Interviewer: How does a binder grip a helical surface where greasy side chains lie among charged ones? The target is bacteriohemerythrin from Candidatus Magnetobacterium casensis, possibly a single domain of it: MVDIKWTDDLSVGVTSIDDQHKELIATINNLLKAIESKDAKDGVQKVVDFLRQYVETHFAMEETLMTRIKYPDDKFLEHEAQHTLFWEGFNELVEVFKKDHSSPAMINTIERALVQWFVDHICKTDKAIGVFLKRR

The starting nanobody is: EVQLVESGGGLVQAGGSLGLSCSASGLIFSYYPMGWYRQAPGKQREFVARIIFGNIPLYADTVKGRFTISRDNAKNTVYLQMNSLKPEDTAVYYCSSRRTPDLEYWGQGTLVTVSS

Modelled complex:
């Protein structure tokens, strides 16, 4: 089992965003543990709902920040597209879990996909916001 | 601008195998969804396979177990390996990608003909 761990490499240079990223990482790790547990579908659904709420709040805060700081339009649109595509993929992933949640190969694929998506998004796309702010 | 170019189509006997590829340009991030659809003569275009989160394959029930979708991020290319082909798989196969919720890009298509 692989947990996402906070490291200073994940910092985007904005304390409030970094704090939300730490909470998001903890929530993702809890989802991954619930998927492996197989104790109850209702428990997994509660973690899915919790993760959805945190991600919605976090994405909304990032989009509000980008508007307030007048982040370049093409980068803003690309960032928003990543958020929307996350939701589409996440919803499809939940449906795959409901159909075949006991496969070790599926669990490993889910872990890699979620970890990779959030690490890439934080390190590349969210971090670009911090870089833009420093150059202002 | 996103451009998608399919290749690998052709004529193959039933029970045979064929690999399709789709080269993408204009995509900046490797985890944008990419997929394959097909359209037989006189039919609606139908879903075949899609990669989500950059790595998780999804398949239509009609191809599950016979087709494998994969990607090579370094080449910006998505593949569809088709095994155990049936005459019903005869169609023009289209590569697709979504960069925004409202905008889906399509390639020109590549013809696959499976003879009985």
């Amino acid at each position: 089992m692989v947990d996402i761990k906070w490291t200073d490499d994940l910092s985007v240079g904005v304390t409030s965003i970094d704090d939300q990223h730490k909470e998001l990482i903890a929530t993702i790790n809890n989802l991954l543990k619930a998927i492996e547990s197989k104790d109850a579908k209702d428990g997994v659904q509660k973690v899915v709902d919790f993760l959805r709420q945190y991600v919605e709040t976090h994405f909304a805060m990032e989009e509000t920040l980008m508007t307030r700081i007048k982040y370049p339009d093409d980068k803003f649109l690309e960032h928003e597209a990543q958020h929307t595509l996350f939701w589409e993929g996440f919803n499809e992933l939940v449906e795959v879990f409901k159909k075949d949640h006991s496969s070790p190969a599926m669990i490993n694929t889910i872990e890699r996909a979620l970890v990779q998506w959030f690490v890439d998004h934080i390190c590349k796309t969210d971090k670009a916001i911090g870089v833009f702010l420093k150059r202002r | 601008e996103v451009q998608l170019v399919e290749s690998g189509g052709g004529l193959v006997q039933a029970g045979g195998s064929l690999g399709l590829s789709c080269s993408a340009s204009g995509l900046i991030f490797s985890y944008y969804p990419m997929g394959w659809y097909r359209q037989a003569p006189g039919k609606q275009r139908e879903f075949v396979a899609r990669i989500i989160f950059g790595n998780i394959p999804l398949y239509a029930d009609t191809v599950k177990g016979r087709f494998t979708i994969s990607r090579d991020n370094a080449k910006n290319t998505v593949y569809l390996q088709m095994n155990s082909l049936k005459p019903e798989d005869t169609a023009v196969y289209y590569c697709s990608s979504r960069r925004t919720p409202d905008l889906e890009y399509w390639g020109q298509g590549t013809l696959v003909t499976v003879s009985s």

Designer: It has to cover nonpolar patches without burying charges unpaired. All structures and outcomes here are computed, not measured. Numbering runs sequentially along each chain, without an antibody scheme. The starting design, our first parent, has no reliable predicted placement on the target.

Interviewer: Is binding up, down or flat after P33I+R98E in the nanobody?

Designer: Down, in the prediction. CDR1 gains a branched hydrophobe and CDR3 has a charge reversed. Neither parent nor mutant docks convincingly, so contacts cannot explain the drop.

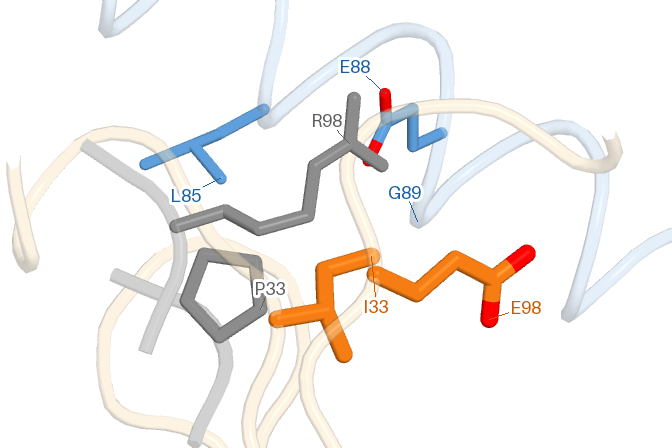
P33I+R98E near target L85, E88 and G89, with old side chains gray, new ones orange and target residues blue. Only one of the repeated predictions is pictured each time, with dashes for its possible hydrogen bonds; some don't hold up in repeat predictions, and the text doesn't count them.

Interviewer: Predict what R98N+R99F does to engagement.

Designer: Probably weakens it. Two positive charges in CDR3 give way to an amide and an aromatic ring, again with no dependable pose to interpret.

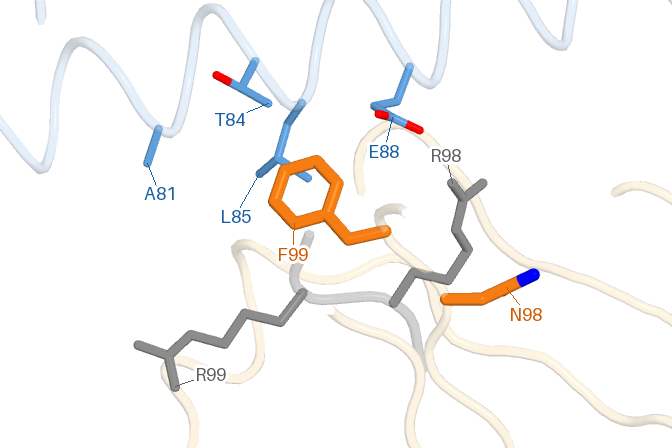
R98N+R99F near target A81, T84, L85 and E88, with the old binder laid onto the new pose.

Interviewer: Is R99Y beneficial?

Designer: No, it is predicted to be detrimental. This lone swap of arginine for an aromatic leaves the placement unresolved, and we keep the starting design.

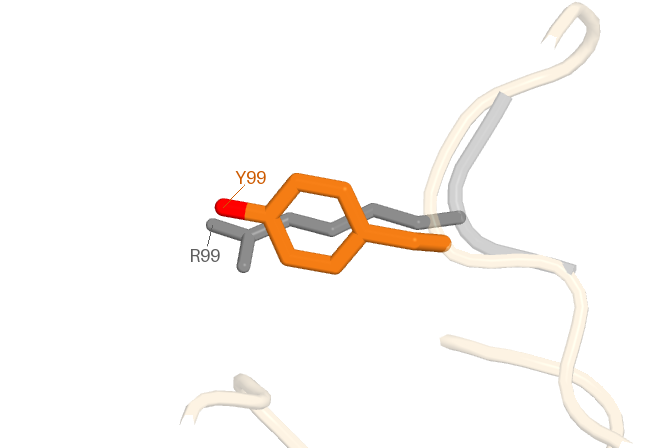
R99Y, with the old binder laid onto the new pose and no target residue near enough to draw.

Interviewer: Does Y31L help or hurt?

Designer: It helps in the model, and becomes the parent. A credible pose appears, with L31 in CDR1 lying against target W117, D120 and H121 and hydrogen bonding through its backbone to W117. The smaller leucine may fit this spot more easily than tyrosine.

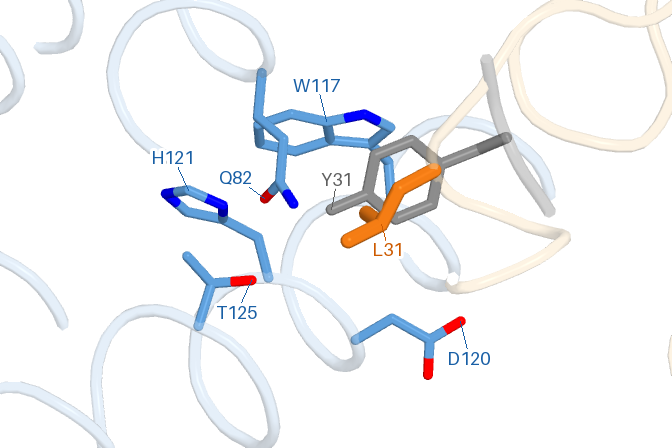
Y31L near target Q82, W117, D120, H121 and T125.

Interviewer: What is the expected effect of L31T+Y32W+L58M?

Designer: Greatly diminished binding is expected, with no trustworthy pose. In the parent, L31 sits against target W117, Y32 hydrogen bonds to target E78 and Q82, and L58 in CDR2 rests on target E92. Threonine offers less nonpolar surface and tryptophan lacks tyrosine's hydroxyl, but no change can be blamed individually.

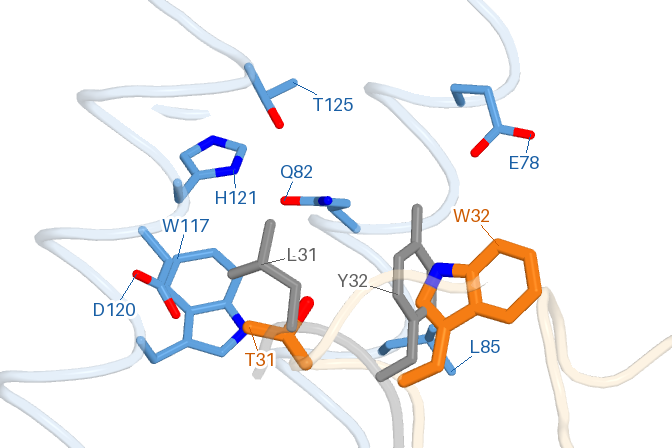
L31T+Y32W near target E78, Q82, L85, W117 and H121.

Interviewer: Tell me whether L31R+L58R affects binding.

Designer: It seems to: predicted binding weakens sharply and the pose dissolves. Both leucines touch acidic target residues, L31 at D120 and L58 at E92, yet arginines fail to exploit them. Perhaps the compact nonpolar contact matters more.

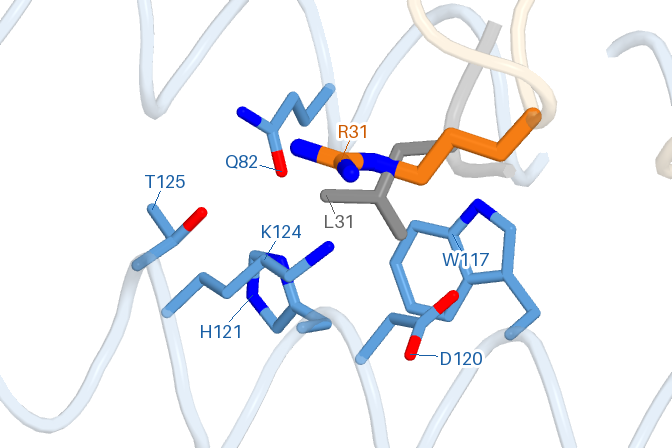
L31R near target W117, D120, H121 and K124.

Interviewer: Up, down or flat after P33L?

Designer: Far down, as computed. P33 in CDR1 only grazes target L85, and with leucine the placement becomes uncertain. This pose may lack room for it, or the loop may rely on proline's rigidity.

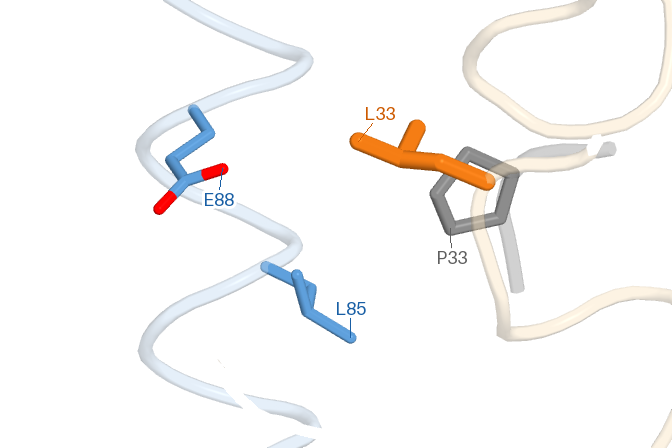
P33L near target L85 and E88.

Interviewer: What do you predict for S30R+L31Y+P33L?

Designer: Probably stronger engagement, so this becomes the parent. The pose shifts. In CDR1, S30's hydrogen bond to target D120 gives way to an R30 salt bridge with target E78. Position 31, tyrosine again, leaves target W117 to hydrogen bond with E78 and lie against E78 and A81. L33 settles onto target L85 and E88.

Elsewhere in the binder, R98 gains a salt bridge to target E92, R50 leans on E92, and P101 meets target E88. Binder I28 leaves target K124, and Y32 loses its hydrogen bonds. Since P33L alone fares badly, its value apparently depends on its neighbors and the pose.

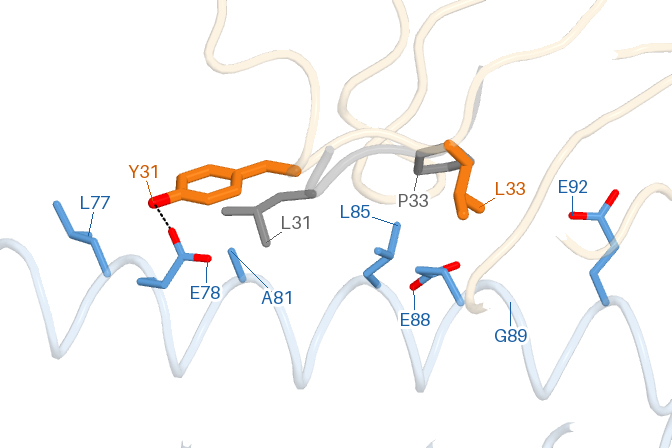
L31Y+P33L near target E78, A81, L85 and E88, with the old binder laid onto the new pose.

Interviewer: Does Y32V+I52T+R99P benefit engagement?

Designer: No, it is predicted to be very detrimental, leaving no clear pose. Binder Y32 and R99 only brush the target, while I52 in CDR2 covers target G89. Threonine may be too polar for that flat spot, or proline may distort CDR3; this mutant cannot separate them.

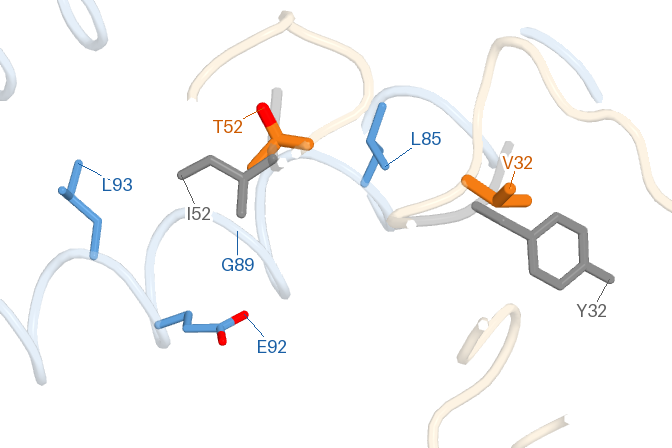
Y32V+I52T near target L85, G89, E92 and L93, with the mutant laid onto the parent's pose.

Interviewer: Does L58S help or hurt?

Designer: It hurts badly in the model. L58 lies against target E92 and V96, and with serine no convincing pose remains. A short polar side chain presumably cannot cover that patch.

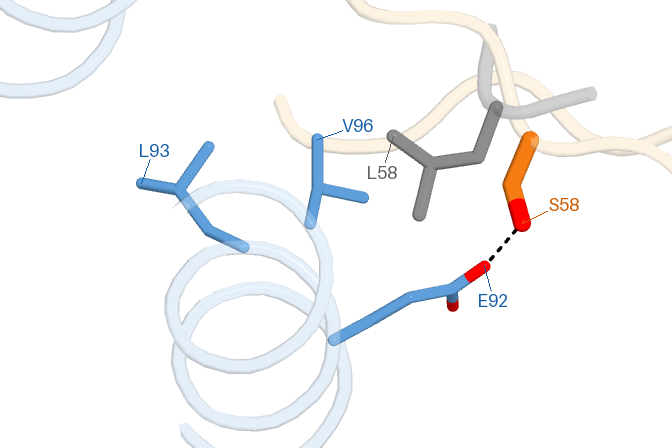
L58S near target E92, L93 and V96.

Interviewer: What should I expect from L33T?

Designer: Much weaker predicted binding. Threonine still touches target E88 but loses leucine's contact with target L85. Binder R50 and P101 also stop packing against target E92 and E88, respectively. Leucine's reach seems to help seat the surrounding loops.

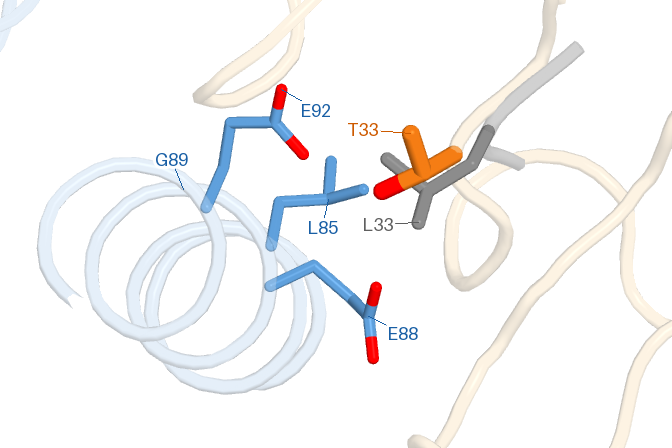
L33T near target L85, E88, G89 and E92.

Interviewer: Does L33Q+I56S affect binding?

Designer: It appears to: modelled binding falls steeply, with no reliable placement. L33 covers target L85 and E88, and I56 in CDR2 covers target T109 and A113. Making both polar plausibly spoils two nonpolar contacts, though their shares are unknown.

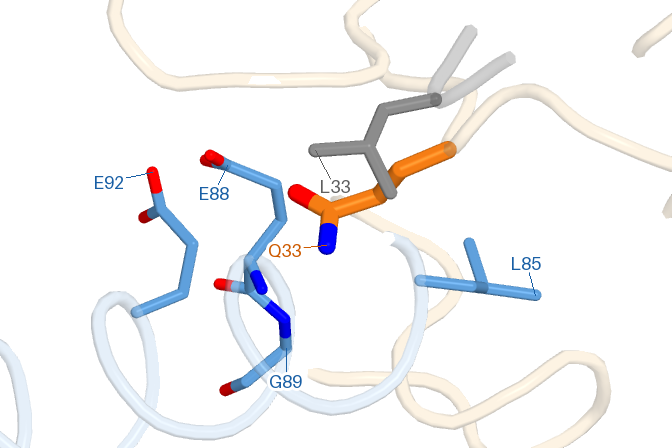
L33Q near target L85, E88, G89 and E92.

Interviewer: Which way does binding go after R50M+R98E+P101A?

Designer: Far down, by prediction, and the pose is lost. R50 in CDR2 forms a salt bridge with target E92, R98 pairs with both E88 and E92, and P101 rests on E88. Removing one positive charge and reversing another likely turns attraction into repulsion, although all three changes could contribute.

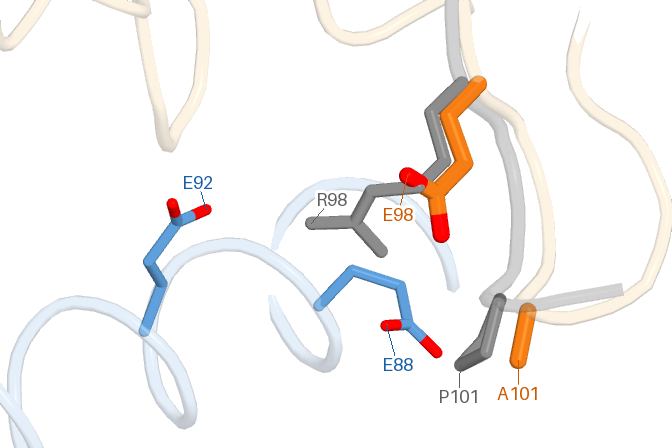
R98E+P101A near target E88 and E92, with the mutant laid onto the parent's pose.

Interviewer: Predict the consequence of L58W.

Designer: Probably much weaker engagement. Leucine's contacts with target E92 and V96 give way to an unresolved pose. Tryptophan is hydrophobic too, so I infer that size and shape matter here.

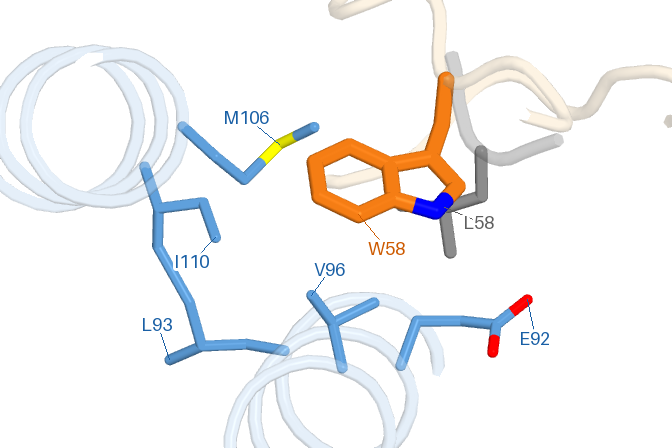
L58W near target E92, L93, V96, M106 and I110.

Interviewer: Can L58G be regarded as beneficial?

Designer: No, the prediction is strongly detrimental, with no credible docking. Glycine leaves nothing to cover target E92 and V96, and loosens the backbone. Taken with serine and tryptophan, this suggests a need for a medium-sized hydrophobe.

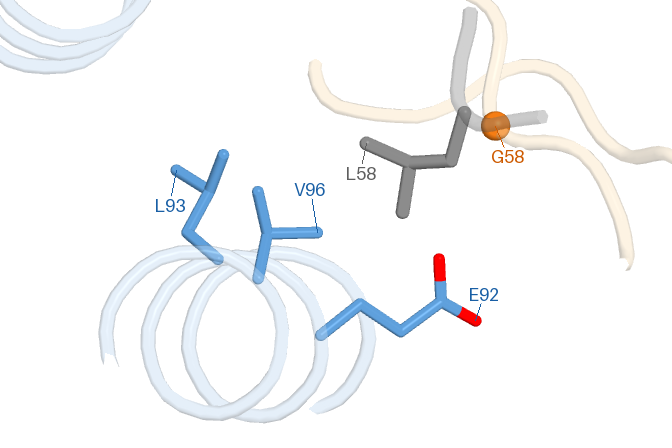
L58G near target E92, L93 and V96.

Interviewer: Does G54N+P101K help or hurt?

Designer: It helps, as modelled, and is carried forward. G54 in CDR2 has no consistent target contact, while asparagine lightly touches target Q116 and W117. In CDR3, P101's packing on target E88 becomes a glancing lysine contact. Extra positive charge may suit this acidic area, but such faint contacts explain little, and neither change is isolated.

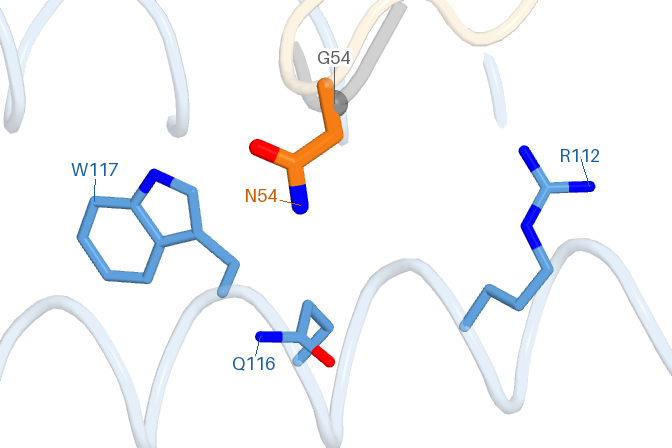
G54N near target R112, Q116 and W117.

Interviewer: Which design is best overall?

Designer: That mutant, which differs from the start by S30R+P33L+G54N+P101K. Its predicted binding is far better than the starting design's, though confidence in the interface is only moderate. Its sequence is: EVQLVESGGGLVQAGGSLGLSCSASGLIFRYYLMGWYRQAPGKQREFVARIIFNNIPLYADTVKGRFTISRDNAKNTVYLQMNSLKPEDTAVYYCSSRRTKDLEYWGQGTLVTVSS

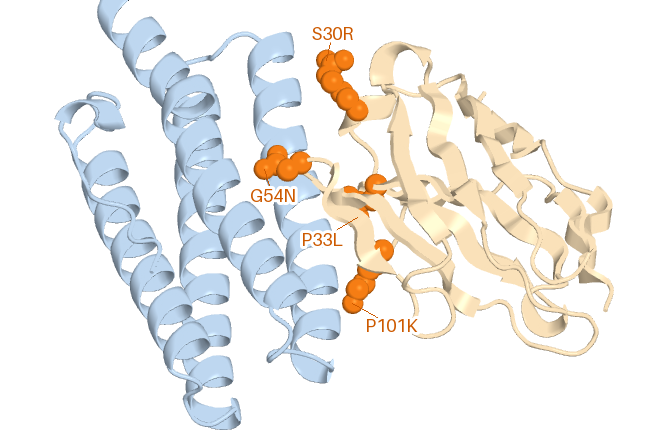
The final complex, with the target pale blue, the binder pale orange and side chains differing from the start as orange spheres.

Interviewer: What does this target want from a binder?

Designer: The predictions favor a nonpolar center with charged and polar partners around it. Binder F53, never varied here, spreads its ring over target L85, F86, G89, F90, A113 and W117. Around it sit aliphatic side chains: L33 on target L85, E88 and G89, I52 on G89, I56 on A113, and L58 on E92, L93 and V96. For the acids, the models favor binder R30 and the hydrogen-bonding Y31 at target E78, and binder R50 and R98 at target E92.

They disfavor small or bulky replacements for L58 and polar ones for L33 in this pose. On weaker evidence from combined changes, they also argue against polar residues at binder positions 52 and 56, and against losing positive charge opposite target E88 and E92. These preferences belong to this pose, since the same leucine at position 33 fares very differently with different neighbors.